# Substitutions in a minibinder against Host factor-I protein

The target is Host factor-I protein from an unclassified Paraburkholderia.

Target sequence: MTTRPDVQDDFLHMLIKNKAAVNVFLVNGIRLSGQLAAFDRFSILLVSGSGSQLVFKHAISTVLPVNGMGQVREPTEVPVTGETTDQLRRRVR

Starting binder: HPELRVIRIRVRLFKDGGGEVVLSFSIRVIASPDTPPEELVRRARRLVERIAREKGLDAEIEPEVEE

Here is the predicted structure of the unmutated complex.
Amino acid sequence: MTTRPDVQDDFLHMLIKNKAAVNVFLVNGIRLSGQLAAFDRFSILLVSGSGSQLVFKHAISTVLPVNGMGQVREPTEVPVTGETTDQLRRRVR
Amino acid sequence: HPELRVIRIRVRLFKDGGGEVVLSFSIRVIASPDTPPEELVRRARRLVERIAREKGLDAEIEPEVEE
Repeated sequence: MTTRPDVQDDFLHMLIKNKAAVNVFLVNGIRLSGQLAAFDRFSILLVSGSGSQLVFKHAISTVLPVNGMGQVREPTEVPVTGETTDQLRRRVR
Repeated sequence: HPELRVIRIRVRLFKDGGGEVVLSFSIRVIASPDTPPEELVRRARRLVERIAREKGLDAEIEPEVEE
């Protein structure tokens, strides 16, 4: 019973169990990619073909699974220009 | 954007009680520069030792050159 009650921790457990590939976005804008191998209260361990990286959570902006079944996230931080729903209407194949 | 500190640690994994190195590799540790390096190493060691124990291995961690 050493887990911290946090939504992010539950999500990380699921990613590790599934050996999911993730993108980790750092607070300085850099993106790291790899497989989430482990985590604890302070950090996550990311493994890729180029090596292992231990990233402390205070350096992380977000952790996202590599495009499996996730929705496209389009926060409307961009000024309103009237082009927000175009993607859903265009099923071009 | 705030700058981040990157240090490297060397991890050596051993079979339990055997003393033979099974695997040796380096990990890049990425953190805020406000965190003392000794604390980074200590926390990294704890995580790595936990993972090793779950795999039936012992782990040694040593910091490499700081930048």

All structures and binding outcomes here come from computational prediction, not from measurement.

## Variant 1

Problem: In the starting binder's helix, Arg43 touches target Phe42 and Phe56, Leu47 touches target Phe39 and Asp40, and Arg50 hydrogen-bonds to the Phe39 backbone. What do R43I, L47I and R50V do?

Solution: Predicted binding is weaker, so the start remains the running best. Ile43 loses Phe42, Ile47 trades Phe39 for target Leu54, and Val50 makes no lasting contact. These β-branched residues may offer less reach and suit a helix poorly.

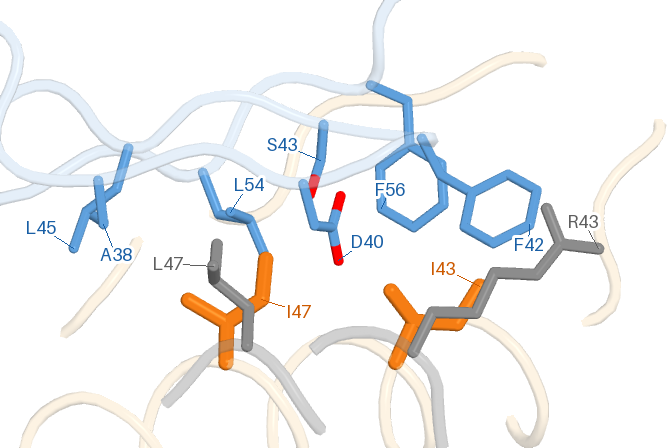
L47I and R43I near target Asp40, Phe42, Leu54 and Phe56, with old side chains gray, new ones orange and target residues blue. Dashes in these pictures mark polar contacts in a single prediction; some don't hold up in repeat predictions, and the text doesn't count them.

## Variant 2

Problem: Binder helix residue Leu40 rests against target Phe56, while Arg50 bonds to target Phe39. How do L40F and R50F fare?

Solution: The pair is predicted to weaken binding. Phe40 only grazes Phe56, Phe50 finds no stable partner, and binder Ile27 loses target Leu45. A rigid ring may fit poorly at position 40.

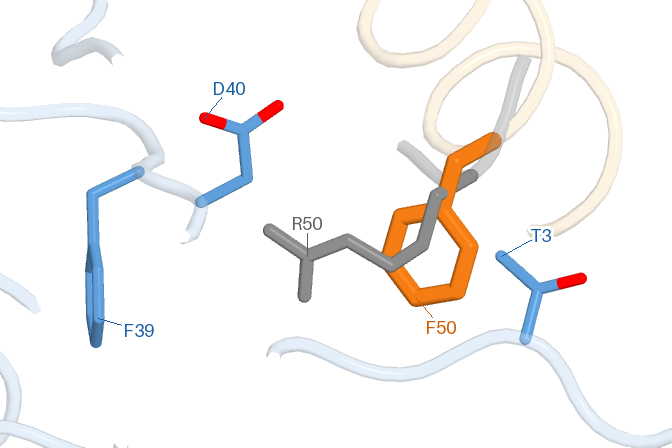
R50F beside target Phe39 and Asp40.

## Variant 3

Problem: Binder His1 contacts target Val27 and Asn28, which Pro2 skims, and strand residue Val29 lies against target Leu54 and Phe56. What follows from H1S, P2I and V29E?

Solution: Predicted binding is far weaker, and the binder cannot be placed reliably. A charge against hydrophobic Leu54 and Phe56 is a likely cause, though V29E is not tested alone.

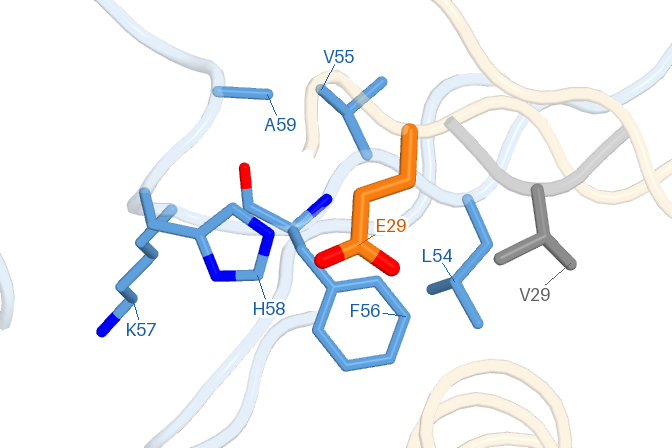
V29E laid onto the earlier pose, near target Leu54 and Phe56.

## Variant 4

Problem: Binder Ile30 pairs its backbone with target Leu54 and Phe56 and touches Val55. In the binder's next loop Ser32 bonds to target His58, and Leu40 meets Phe56. What about I30T, S32N and L40V?

Solution: The set is predicted to be damaging. Thr30 keeps the pairing but loses Val55, Asn32 adds a hydrogen bond to the His58 backbone, and Val40 still reaches Phe56. Reduced hydrophobic surface may outweigh the added bond.

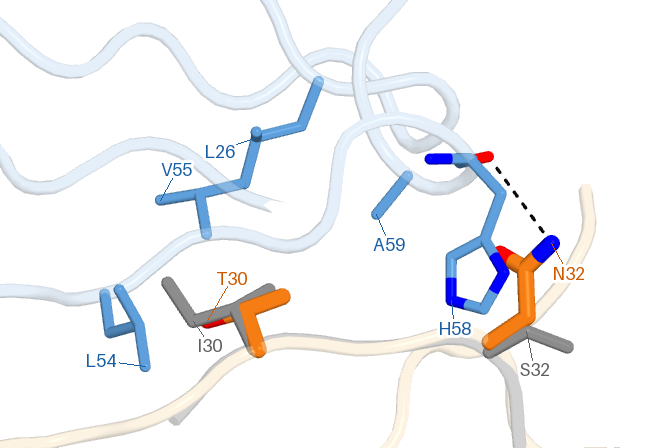
I30T and S32N near target Val55 and His58, with the old binder laid onto the new pose.

## Variant 5

Problem: Binder Pro2 skims target Val27 and Asn28, Leu40 meets target Phe56, and Leu47 meets target Phe39 and Asp40. How do P2F, L40V and L47K affect binding?

Solution: They are predicted to weaken it greatly, and no reliable arrangement emerges. Despite the nearby Asp40, lysine may be ill suited to a partly hydrophobic site, although the other substitutions could contribute.

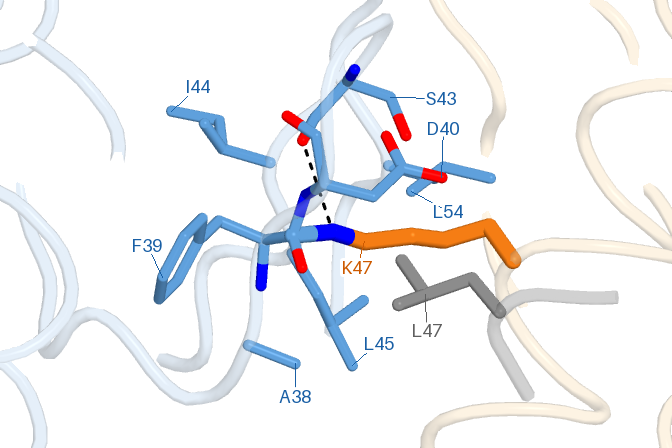
L47K among target Phe39, Asp40 and Leu54.

## Variant 6

Problem: Binder His1 bonds to the target's Val27 backbone and touches Asn28, while Val29 and Leu40 both meet target Phe56. What happens with H1S, V29M and L40Y?

Solution: Predicted binding is weaker. Ser1 loses the bond and binder Ile27 loses target Leu45, though Met29 and Tyr40 keep their partners. The lost bond or the added bulk around Phe56 could be responsible.

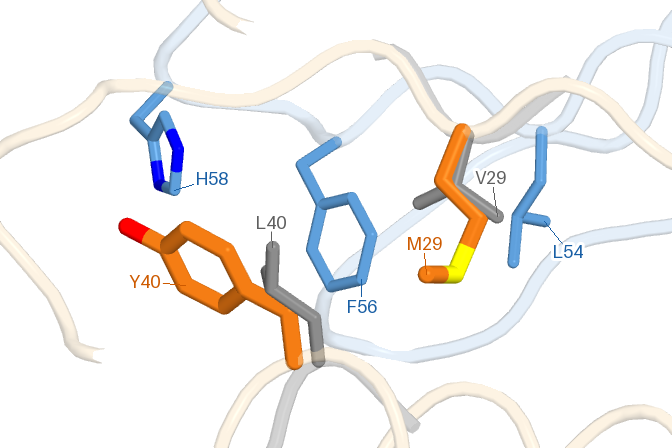
V29M and L40Y beside target Leu54 and Phe56.

## Variant 7

Problem: Binder loop residue Leu4 nestles among target Leu26, Val27, Asn28 and Ala59, and strand residue Ser26 brushes target Ser52. What do L4M and S26N do?

Solution: They are predicted to be tolerated, but are not kept. Met4 retains these neighbors except Val27, and Asn26 stays peripheral. Elsewhere, hydrogen bonds appear at target His58 and the one to Phe39 disappears. Methionine probably preserves leucine's hydrophobic role.

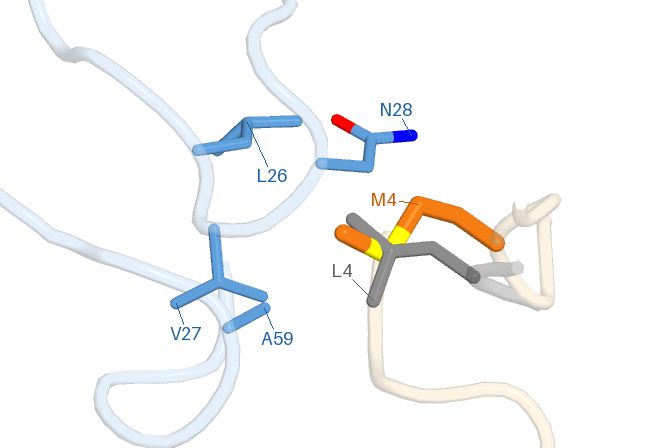
L4M among target Leu26, Val27, Asn28 and Ala59.

## Variant 8

Problem: Binder Leu4 occupies that same patch, Ile27 touches target Leu45 and Ser52 through Leu54, and Arg43 meets target Phe42 and Phe56. How do L4D, I27H and R43A fare?

Solution: Predicted binding is much weaker, with no dependable placement. Making two hydrophobic positions polar while shortening Arg43 probably removes support at several sites at once.

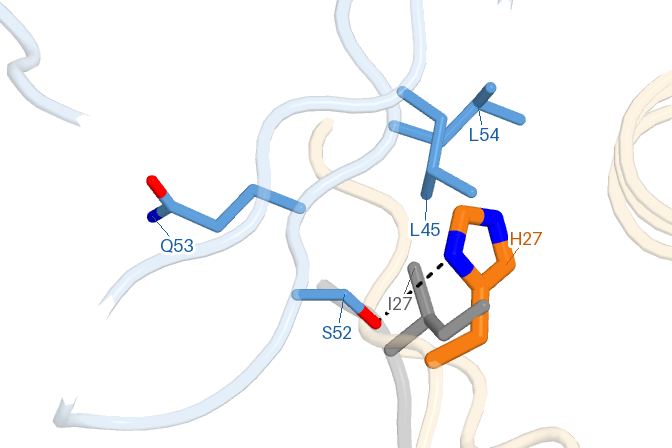
I27H near target Leu45, Ser52, Gln53 and Leu54.

## Variant 9

Problem: Binder Ala31 and Arg43 both touch target Phe56, and Arg50 bonds to target Phe39. What results from A31G, R43K and R50K?

Solution: Predicted binding is about the same, and the running best stands. Gly31 makes only glancing contacts, but both lysines keep the arginines' partners, and the binder helix gains contact with target Leu54 and Ser43. Lysine's long chain and charged tip seem to stand in for arginine's.

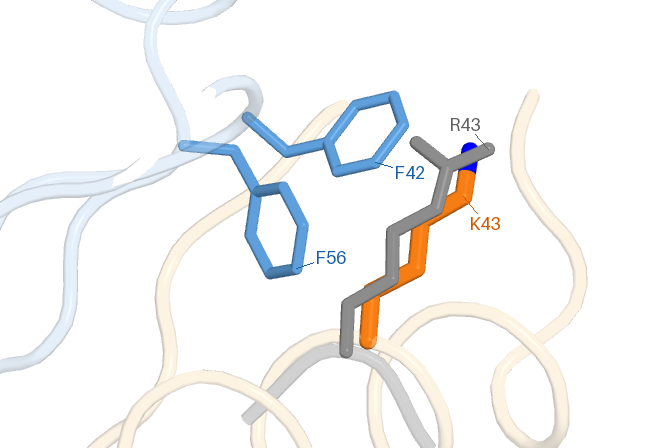
R43K beside target Phe42 and Phe56.

## Variant 10

Problem: Binder Ser26 brushes target Ser52, and Arg50 bonds to the target's Phe39 backbone. What do S26P and R50G change?

Solution: Predicted binding hardly moves, and neither is kept. Pro26 remains marginal and Gly50 has no lasting contact, which suggests that the Arg50 hydrogen bond is dispensable.

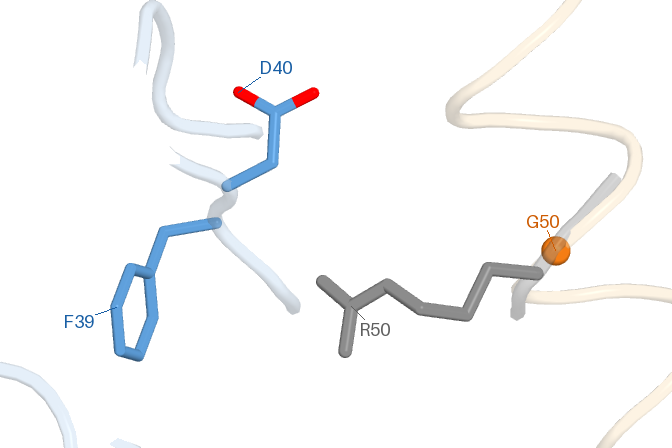
R50G near target Phe39 and Asp40.

## Variant 11

Problem: Binder Ile30 touches target Val55, and Arg43 lies along target Phe42 and Phe56. How do I30T and R43K fare together?

Solution: The pair is predicted to be tolerated, without displacing the running best. The pose shifts and Thr30 loses Val55, but the backbone pairing persists and Lys43 reaches both rings. This points toward S32N or L40V as the trouble in variant 4.

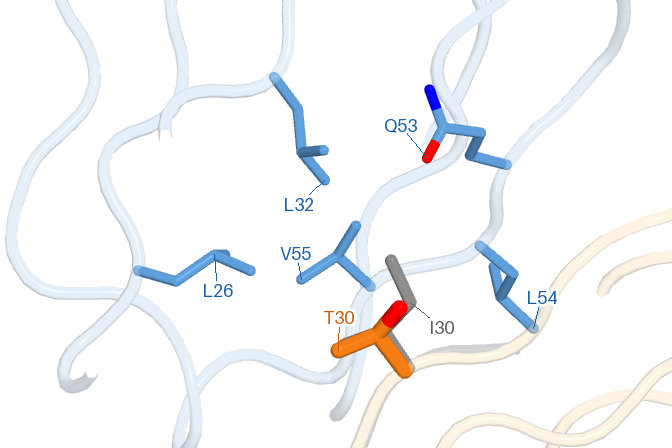
I30T near target Leu26, Leu54 and Val55.

## Variant 12

Problem: Binder Leu4 contacts target Leu26, Val27, Asn28 and Ala59, and Leu40 contacts target Phe56. What follows from L4Q and L40I?

Solution: They are predicted to be severely damaging. Gln4 retains only Asn28, whereas Ile40 still meets Phe56. Considering the tolerated methionine, position 4 appears to need a hydrophobic side chain, though branching at 40 may also cost something.

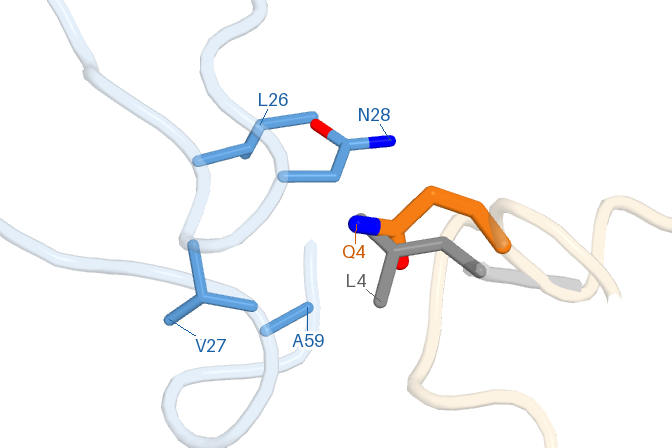
L4Q beside target Leu26, Val27, Asn28 and Ala59.

## Variant 13

Problem: Binder Ser32 touches target His58 and bonds to it through its own backbone, while Leu40 meets target Phe56. What do S32L and L40M do?

Solution: Predicted binding is stronger, and this becomes the running best. Leu32 keeps the His58 interactions and adds target Ala59, while Met40 holds Phe56. Binder Ala31 and Thr35 now touch His58, and Ala44 reaches target Leu54. A larger nonpolar loop residue and a flexible methionine may seat the binder more closely, but their shares cannot be separated.

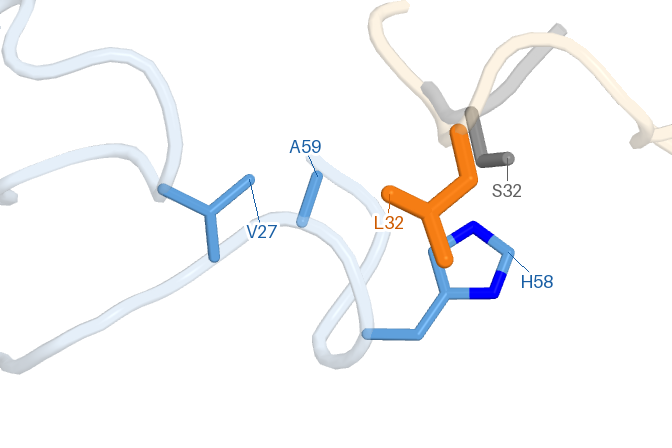
S32L near target His58 and Ala59, with the old binder laid onto the new pose.

## Variant 14

Problem: Binder helix residues Val48 and Lys55 have no persistent target contact. How do V48F and K55R affect the new running best?

Solution: Predicted binding is essentially unchanged, and neither is kept. Arg55 stays unengaged and Phe48 reaches target Leu45, but binder Ile27 loses target Leu45, Gln53 and Leu54. The gain and losses may cancel.

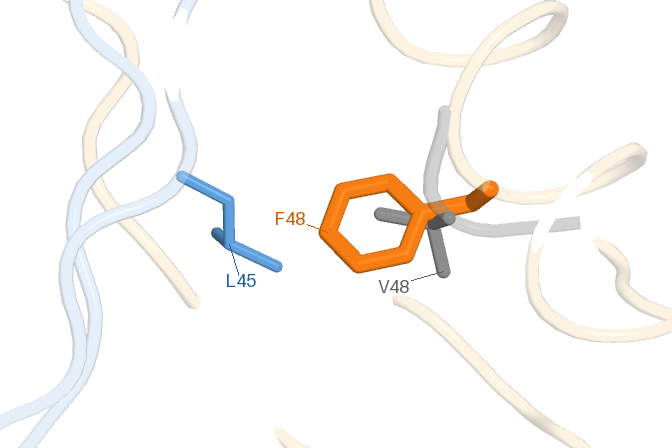
V48F beside target Leu45.

## Variant 15

Problem: Binder Ala44 touches target Leu54, and Leu47 touches target Phe39, Asp40 and Leu54. What happens with A44F and L47W?

Solution: They are predicted to weaken binding sharply. Phe44 keeps Leu54, and Trp47 adds target Ala38 and a hydrogen bond to target Ser43, but binder Ile27, Thr35 and Arg50 lose contacts. The large rings probably crowd the space between helix and target.

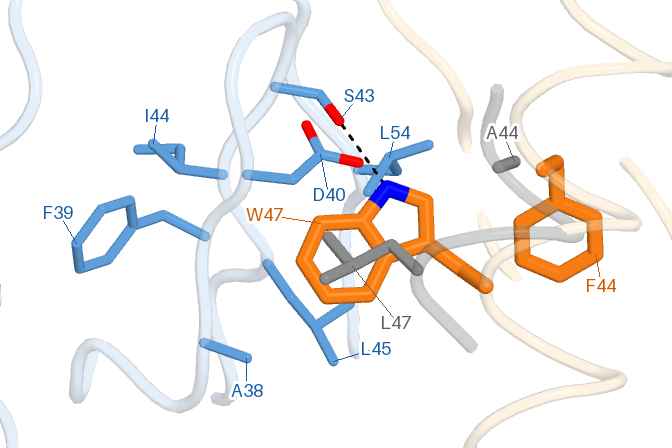
L47W and A44F near target Ala38, Ser43 and Leu54.

## Variant 16

Problem: Binder Ala31 touches target Phe56 and His58, and binder Leu32 touches target His58 and Ala59. How do A31M and L32I fare?

Solution: Predicted binding is far weaker. Ile32 keeps its partners, but Met31 and binder Thr35 lose His58, and Ala44 loses target Leu54. Extra bulk at 31 or branching at 32 may undo the close seating of variant 13.

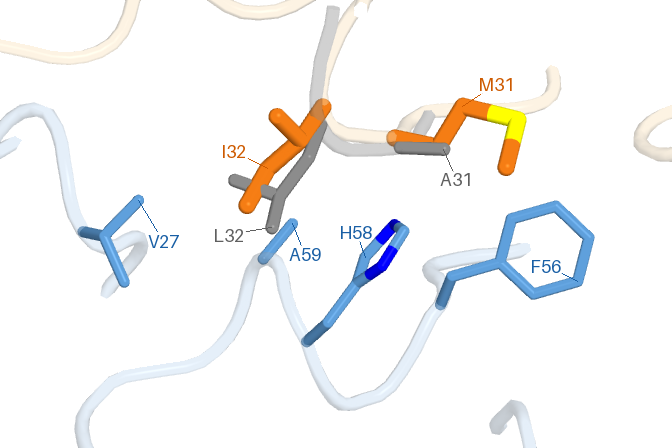
L32I and A31M near target Phe56, His58 and Ala59.

## Variant 17

Problem: Binder Pro2 skims target Val27 and Asn28, Phe14 in the first strand has no lasting target contact, and Arg43 meets target Phe42 and Phe56. What about P2I, F14L and R43H?

Solution: The combination is predicted to be very damaging. His43 keeps both rings and bonds to target Asp40. Ile2 reaches target Asn28 and Ala59, while binder Leu4 loses target Leu26 and Asn28. Ile2 may dislodge Leu4, or F14L may disturb the binder's fold.

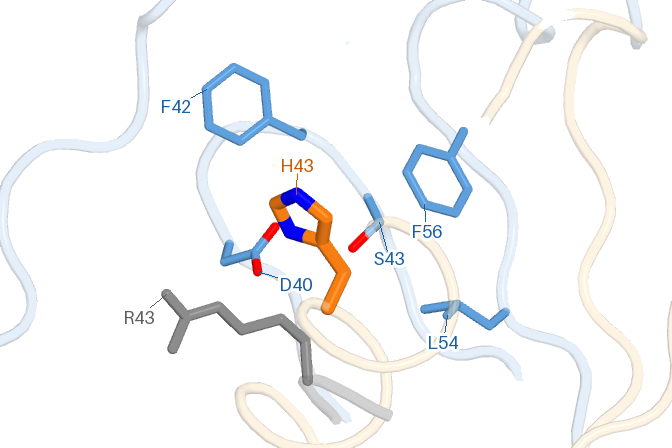
R43H among target Asp40, Phe42 and Phe56.

## Variant 18

Problem: Binder Arg28 and Ile30 pair with the target backbone at Ser52, Leu54 and Phe56, and Val29 rests on the last two. What do R28Y, V29L and I30L do?

Solution: Predicted binding is much weaker. The pairing survives and Leu30 adds target Gln53, but Leu29 loses Phe56, and binder Thr35, Ala44 and Leu47 shed contacts. Side-chain shape on this strand seems to govern how the loop and helix settle.

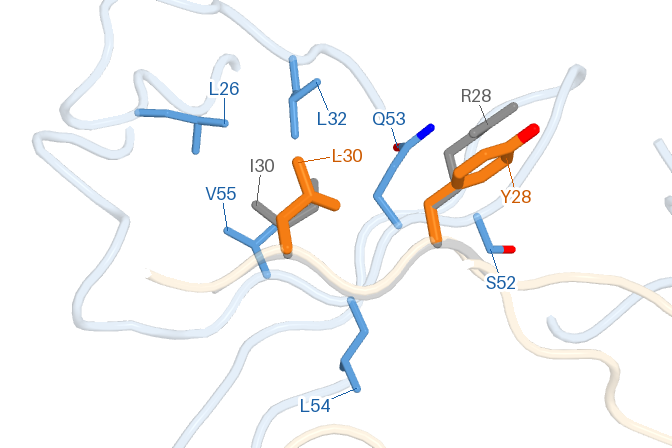
I30L and R28Y near target Ser52, Gln53 and Val55, with the old binder laid onto the new pose.

## Variant 19

Problem: Binder strand residues Leu13 and Leu23 lack persistent target contacts, while Ile27 touches target Leu45, Ser52, Gln53 and Leu54. What results from L13F, L23D and I27V?

Solution: The set is predicted to be advantageous and becomes the running best. Phe13 and Asp23 remain unengaged, and binder Val27 keeps every partner but Leu45. The contacts do not explain the gain.

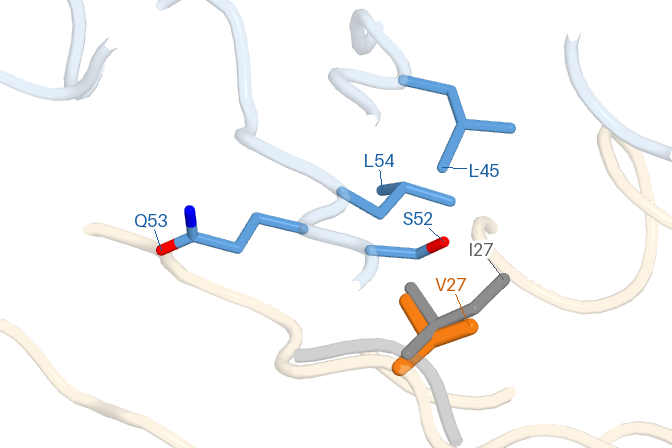
I27V near target Leu45, Ser52, Gln53 and Leu54, with the old binder laid onto the new pose.

## What the predictions favor

The overall best is variant 19, which carries L13F, L23D, I27V, S32L and L40M. Its complex is confidently modelled, and its predicted binding is far stronger than the start's.

Final binder: HPELRVIRIRVRFFKDGGGEVVDSFSVRVIALPDTPPEEMVRRARRLVERIAREKGLDAEIEPEVEE

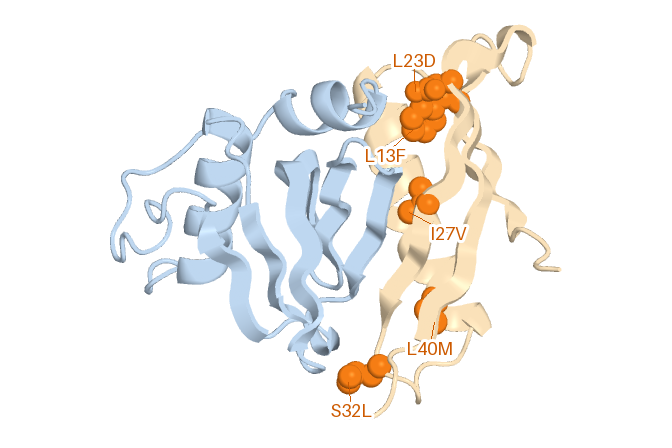
The final complex, with the target pale blue, the binder pale orange and side chains that differ from the start as orange spheres.

The predictions favor a binder strand whose positions 28 and 30 pair with the target backbone at Ser52, Leu54 and Phe56, with compact hydrophobic residues at binder positions 27 and 29 and a small one at 31. In the binder's loops, they favor leucine or methionine at 4, against target Leu26 and Ala59, and leucine at 32, against target His58 and Ala59. On the helix, they favor methionine at 40 (tested only alongside Leu32), arginine or lysine at 43, alanine at 44 and leucine at 47. The hydrogen bond from position 50 appears optional.

Because the substitutions come in groups, individual liabilities are inferred. The predictions argue against polar or charged residues at binder positions 4, 27, 29 and 47, aromatic rings at 40, 44 and 47, β-branching at 40, shorter side chains at 43, and bulk that gains a local contact while disturbing the rest of the interface.